# Designing a minibinder for adenylate kinase

The target is adenylate kinase from Chryseobacterium.

Target sequence: MFDNIYFLGGIHGSGKGNTAKKILSKSNLIHLEASKVLKWEYISNRENKKVDNITFTQDKLIVNLGKIVTNNNQFLLDGHYCLINKQEEIEKVPLETFIKINPISLSIKIDEPTKIKKRLEQRDSKFYDLDFLIHFQDEEVKYAKFLADYLKKPLFVLNKDLENLLKHIKDENPS

Starting binder sequence: ETLEEMMANMAGPEPQRQIREFIDEVLDELEDPREARELIDILLIFLEAQLASGRYSPEEQEFIRQLRANAEDRRAALQ

Predicted starting complex, target first:
Amino acid sequence: MFDNIYFLGGIHGSGKGNTAKKILSKSNLIHLEASKVLKWEYISNRENKKVDNITFTQDKLIVNLGKIVTNNNQFLLDGHYCLINKQEEIEKVPLETFIKINPISLSIKIDEPTKIKKRLEQRDSKFYDLDFLIHFQDEEVKYAKFLADYLKKPLFVLNKDLENLLKHIKDENPS
Amino acid sequence: ETLEEMMANMAGPEPQRQIREFIDEVLDELEDPREARELIDILLIFLEAQLASGRYSPEEQEFIRQLRANAEDRRAALQ
């Protein structure tokens, strides 16, 4: 169980990357992207086994975090509350994953769905359905709220709460 | 054998040579510059964690700093 992780979520296209840069520039947090942490097996283990299911992948995230996260540092874990499965359905990251991460706080970056659509279409050169993006972001927000309540941890909705998040990080790490 | 296990048993020049070769082989196999940059970034975080751990002699810490410097050089060359 970790005691030095701040979790940041938000759907692709929400502007999460720019917001992460702002947080990192005003704090001493070390940035970890969940997708990159999952790839640690490629460097650390010469076995090239395929991962076949989401539950197995989430267990690997926790194991790899344990190998990378140090007690002397504080981390911003950049990930997702919900994922899109092979059937293009919204699937929640299991509650047990967040229990094991035990974040100090949760945050979620949101934006106007029309702006998200424009960014994703420019990035990927393909169509994105606006109603789906509205629903996807709503599901992420609802789940983030549920997780914060369940874990009894603060939730910051970004960028509105960015100053509050930065103060929270400073209060947890006084100079 | 994992990189974590090799690092825990790095005493002497032969284990250290094996660690260096293992890392170099993994990084040399990466052809996609974006994927290579991502994996090097995680490797650098891991090496910093090893330095911060307090588990290594001064000589071993210097070796880890050399691994870090090599990874930084490889990352810069991807530009």

None of these binders has been made or tested, so every structure and binding effect is a prediction.

## Helices 2 and 3 near target K36 and W40

In binder helix 3, I42 rests on target K36 and W40, and I45 on target I30, L32 and I68. Tighter or looser predicted binding after I42→K/I45→M?

Result: Much looser, so the starting design remains the current lead. The variant cannot be placed reliably. A lysine beside target K36 may bring repulsion, though methionine could share the blame.

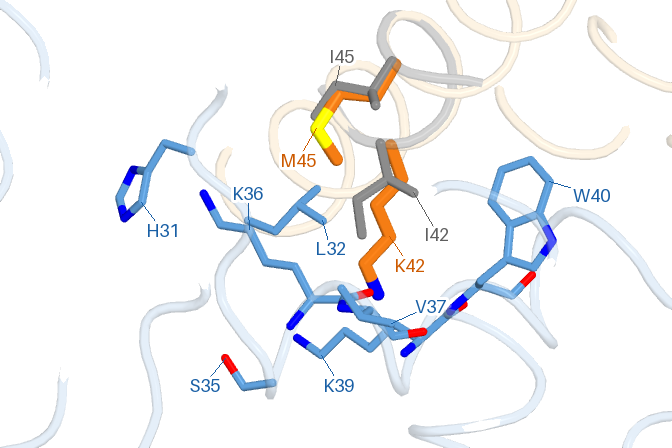
I42→K/I45→M overlaid on the earlier pose near target L32, K36 and W40, with old side chains gray, new ones orange and target residues blue. In every panel, a dashed line is a polar contact in that particular model; the text goes by what most predictions agree on, which may be fewer bonds.

Binder V26, in helix 2, touches target I43, while D41, in helix 3, grazes target K36. True or false: V26→M/D41→Y strengthens predicted binding?

Result: False; it is essentially unchanged, and neither mutation is kept. Methionine also reaches target W40, while tyrosine only brushes target I30 and H31.

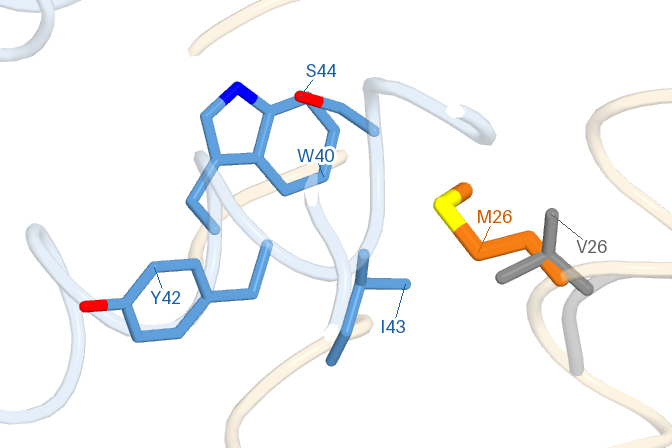
V26→M beside target W40 and I43.

In helix 3, binder L39 meets target I43, and I45 meets target I30, L32 and I68. Good or bad for predicted binding: L39→A/I45→A?

Result: Good, and this becomes the current lead. A39 still touches I43, while A45 skims target I30, H31 and L32. Binder D41 gains a salt bridge to target K36, despite nearing the acidic target E33, and binder L3 leaves target W40. Smaller side chains may let the helix settle closer.

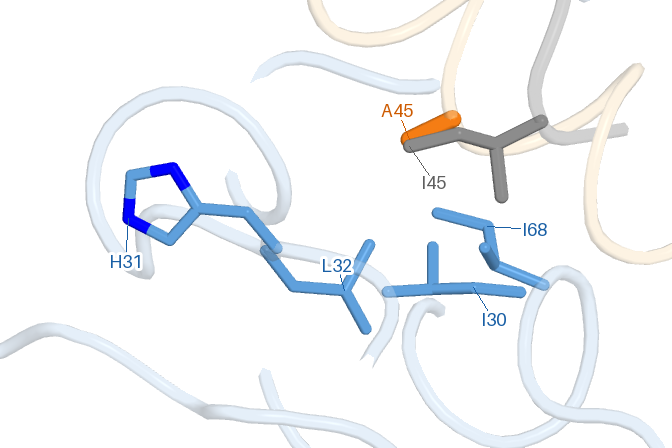
I45→A beside target I30, H31, L32 and I68.

Binder R20, in helix 2, has no lasting target contact; E38, in helix 3, touches target K36 and forms a salt bridge with target K39. Tighter or looser predicted binding after R20→Q/E38→D?

Result: Much tighter, and both mutations enter the current lead. Q20 remains off the interface, D38 keeps the same partners, and binder E35 gains target Y42. A shorter acid may hold the bridge with less flexibility, but neither mutation is tried alone.

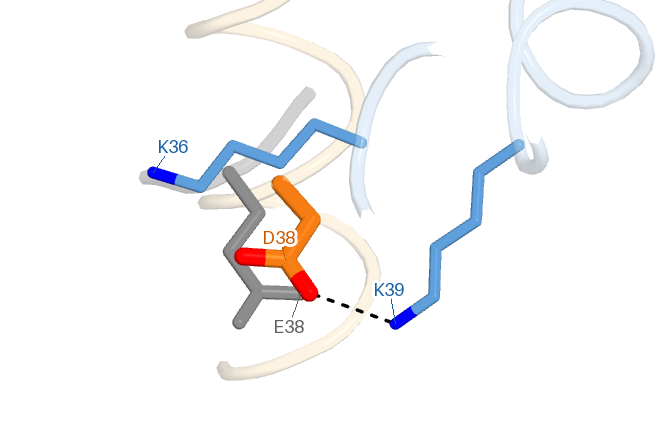
E38→D beside target K36 and K39.

## The binder's amino terminus and the nearby helices

Binder E4, in helix 1, hydrogen-bonds to target W40 and pairs with target K67; D38 engages target K36 and K39. True or false: E4→K/D38→E strengthens predicted binding?

Result: False; it gets much weaker, and the variant is dropped. No dependable binding arrangement emerges. K4 would face a like charge at K67, and restoring E38 may add to the cost.

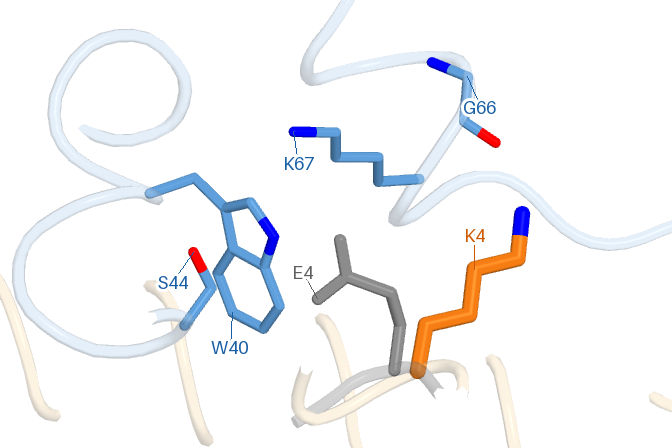
E4→K overlaid on the earlier pose near target W40 and K67.

Binder V26 now nestles against target I43, R46 and K49, and E35, in helix 3, against target Y42. Good or bad for predicted binding: V26→W/E35→W?

Result: Very bad, so the current lead stays. W26 meets target Y42 and I43, and W35 meets target K39, Y42 and V51, but binder L27 and L43 both lose target I43. The bulky rings may prop the surfaces apart.

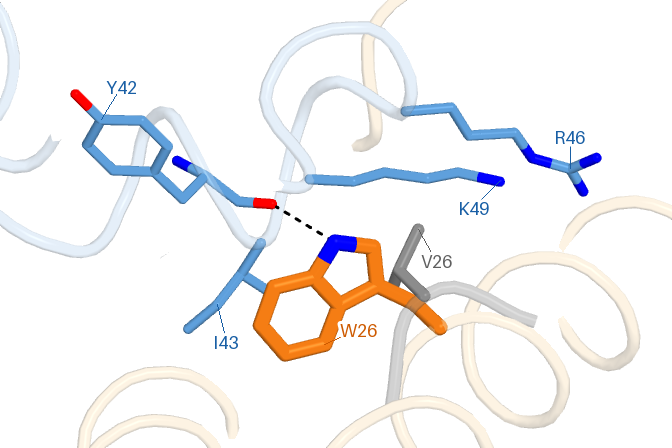
V26→W among target Y42, I43, R46 and K49.

Binder T2, just before helix 1, brushes target S44 and N45; L3 leans on S44 and shares a backbone hydrogen bond with it. Tighter or looser predicted binding after T2→N/L3→T?

Result: Much looser, with an uncertain placement, and neither is kept. A backbone bond needs no particular side chain, but threonine suits helices less than leucine and might disturb its geometry.

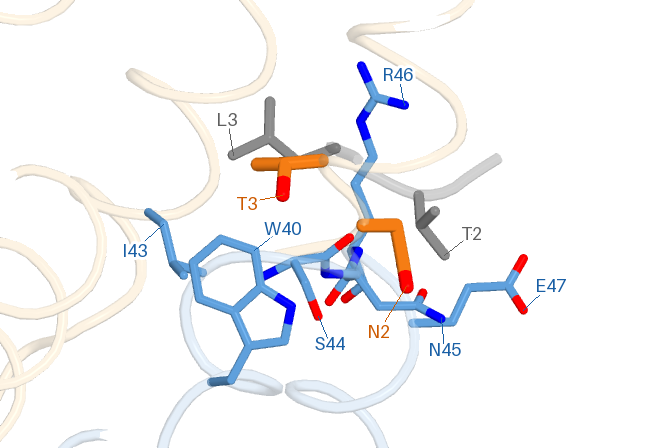
T2→N/L3→T overlaid on the earlier pose near target S44 and N45.

Binder E4 links target W40 and K67, while R55, in a loop, makes no stable target contact. True or false: E4→S/R55→F strengthens predicted binding?

Result: False; it weakens sharply, and the variant is discarded. Its position on the target is unresolved. Serine lacks glutamate's reach and charge, a plausible cause, although F55 may contribute.

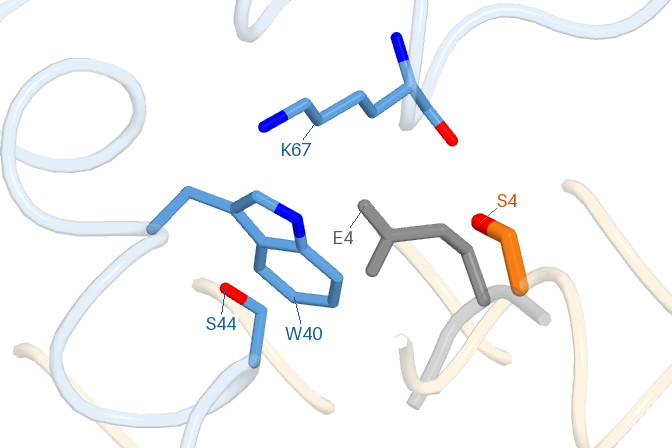
E4→S overlaid on the earlier pose near target W40 and K67.

Binder F46, in helix 3, lies against target W40 and I68, and E4 contacts that same tryptophan and target K67. Good or bad for predicted binding: E4→D/F46→I?

Result: Very bad, again without a trustworthy pose, and the current lead stands. Aspartate preserves the charge but may fall short, while isoleucine gives up a broad aromatic face.

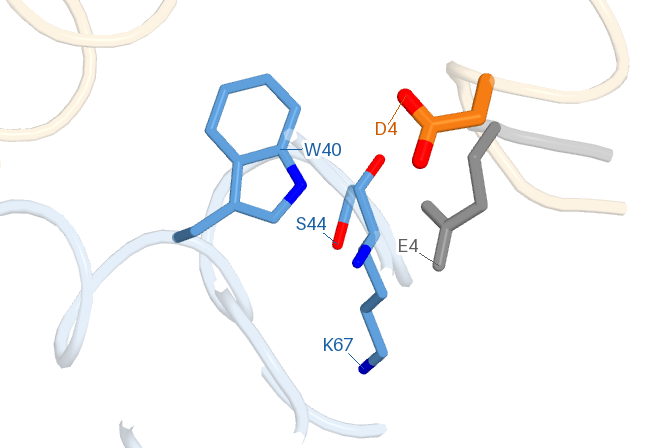
E4→D beside target W40 and K67.

## Target T70, I43 and R46

Near the end of helix 3, binder S53 touches target T70 and makes a backbone hydrogen bond with target N72; F46 covers target W40 and I68. Tighter or looser predicted binding after F46→I/S53→I?

Result: Much looser, so both are rejected. I46 retains only W40, and I53 meets target I30, T70 and F75 without the hydrogen bond. The binder shifts: its I42 gains target K39, but E35 and D38 lose their partners. New hydrophobic contacts apparently cannot offset those losses.

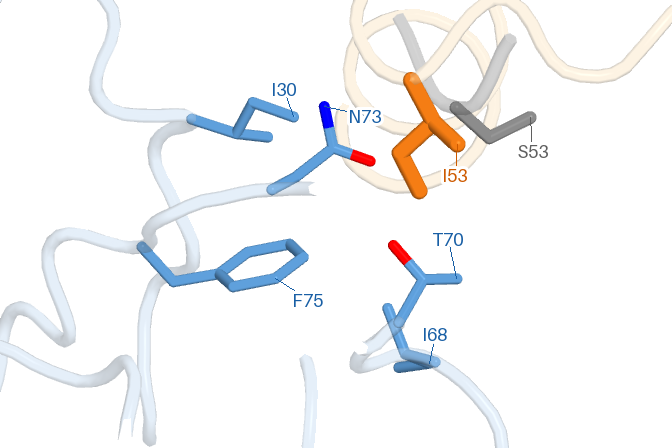
S53→I near target I30, T70 and F75, with the old binder overlaid on the new pose.

Binder E25, in helix 2, forms a salt bridge with target R46, and L43, in helix 3, touches target I43. True or false: E25→A/L43→F strengthens predicted binding?

Result: False; it drops steeply, and the current lead is unchanged. A25 loses R46, while F43 keeps I43. Binder E4 also loses its bridge to target K67, and F46 leaves target I68. Both the missing charge and the added bulk could matter.

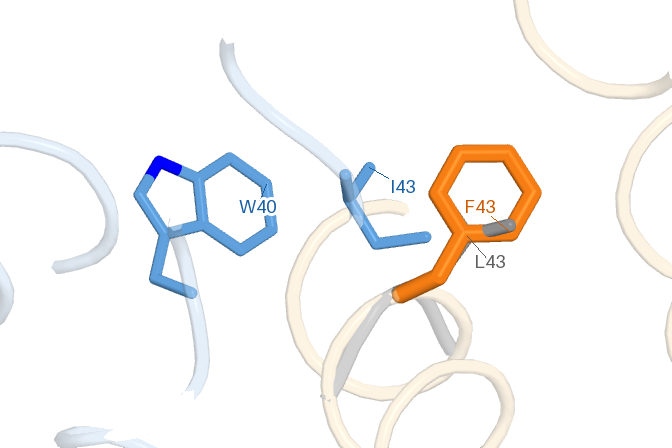
L43→F beside target W40 and I43.

Binder E4 holds target W40 and K67, and E25 holds target R46. Good or bad for predicted binding: E4→D/E25→R?

Result: Very bad, and neither carries forward. D4 scarcely reaches its partners, and R25 puts positive charge beside R46. Binder T2 and I42 gain target S44 and I43 respectively, while L27 loses I43. The broken salt bridges probably dominate.

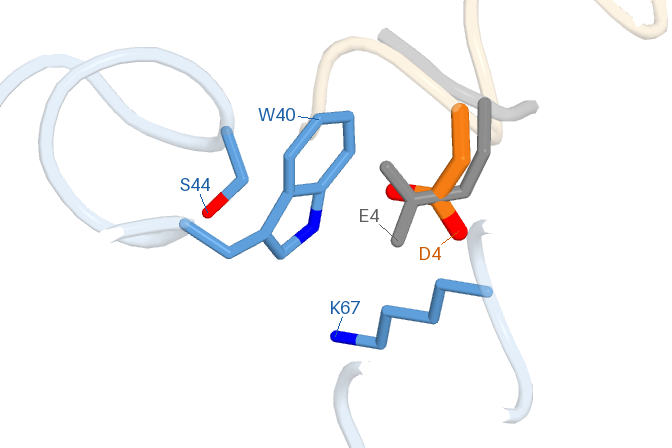
E4→D beside target W40, S44 and K67.

## Around target K49, K36 and R46

Binder E29, in helix 2, pairs with target K49; D41 pairs with target K36 while sitting near target E33. Tighter or looser predicted binding after E29→A/D41→R?

Result: Much looser, with no clear docking position, so the variant is set aside. Arginine might complement E33, but it would confront K36, and the two mutations remove both acids' bridges.

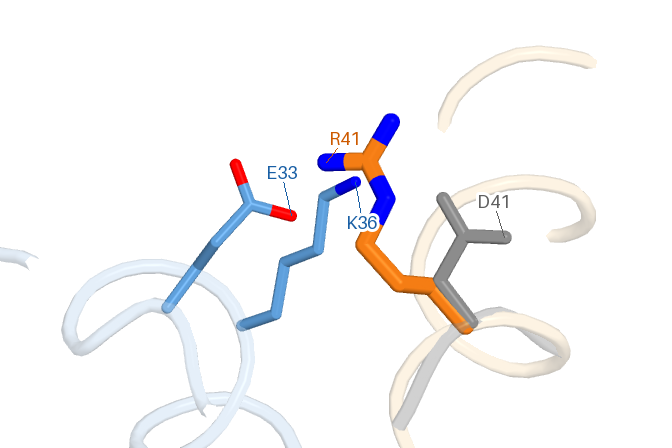
D41→R overlaid on the earlier pose near target E33 and K36.

Binder E29 and D41 still pair with target K49 and K36. True or false: E29→W/D41→Q strengthens predicted binding?

Result: False; it is far weaker, and the current lead stays. W29 lies along target K49 and K50, and Q41 touches K36 and hydrogen-bonds to target E33. Binder D38 gains a bridge to K36, but L27 and E35 lose target I43 and Y42. Neutral contacts seem poor replacements for these charge pairs.

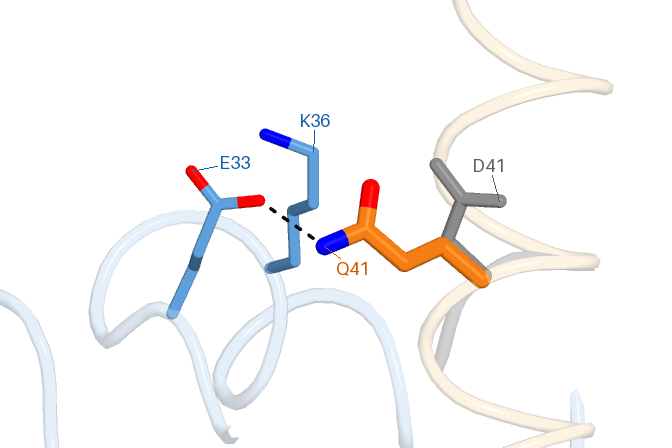
D41→Q beside target E33 and K36.

Binder F22, in helix 2, rests on target S44, N45 and R46; L30, in the following loop, grazes target Y42 and K49. Good or bad for predicted binding: F22→Y/L30→V?

Result: Neither good nor bad, and the variant is not kept. Y22 retains R46 and hydrogen-bonds to the backbone of target I43, while V30 settles against Y42. Binder L3 loses its backbone bond and E4 its salt bridge, so gains and losses may cancel.

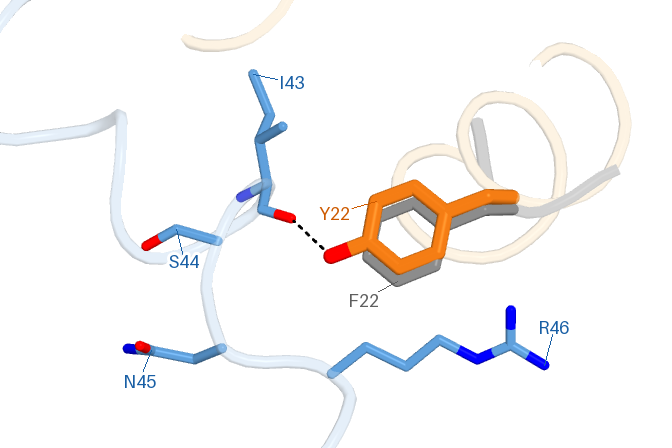
F22→Y beside target I43, S44, N45 and R46.

Binder E25 bridges to target R46, and A45 lightly touches target I30, H31 and L32. Tighter or looser predicted binding after E25→D/A45→G?

Result: Much looser, so both are dropped. Each position keeps its partners, and binder R75 approaches the like-charged target K36. The contacts explain little here; glycine and aspartate may destabilize their helices.

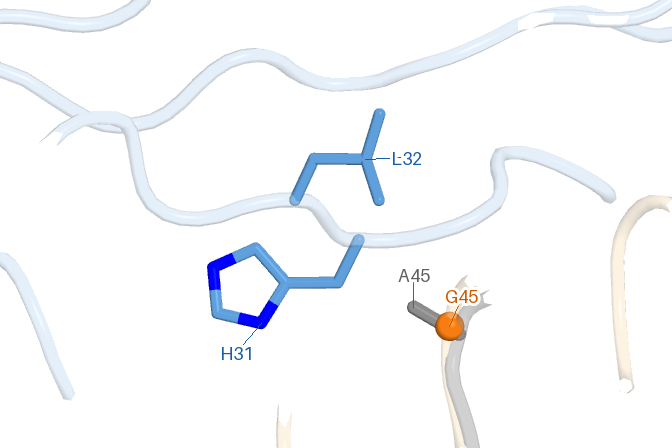
A45→G beside target H31 and L32.

## What this target wants

The best design carries R20→Q/E38→D/L39→A/I45→A and is predicted to bind far better than the start, with a confidently modelled interface.

Final binder sequence: ETLEEMMANMAGPEPQRQIQEFIDEVLDELEDPREARDAIDILLAFLEAQLASGRYSPEEQEFIRQLRANAEDRRAALQ

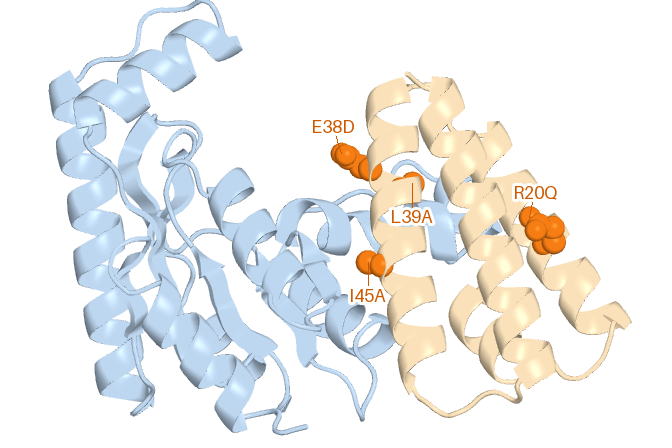
The final complex, with the target pale blue, the binder pale orange and side chains that differ from the start as orange spheres.

The predictions favor a hydrophobic center: binder I42 and F46 against target W40 and I68, with V26, L27 and L43 around target I43. They favor alanine at binder 39 and 45, an aromatic ring at 22, and keeping L3 and S53, which hydrogen-bond at the edges.

Around that center, they favor acids facing the target's basic residues: binder E4 for K67, E25 for R46, E29 for K49, D38 for K39 and D41 for K36. Length seems to matter too, with glutamate preferred at 4 and 25 and aspartate at 38.

Because mutations come in pairs, these individual preferences are inferences. The predictions argue against positive charges facing the target's lysines and R46, tryptophans crowding the rim, a smaller residue at binder 46, and glycine at binder 45.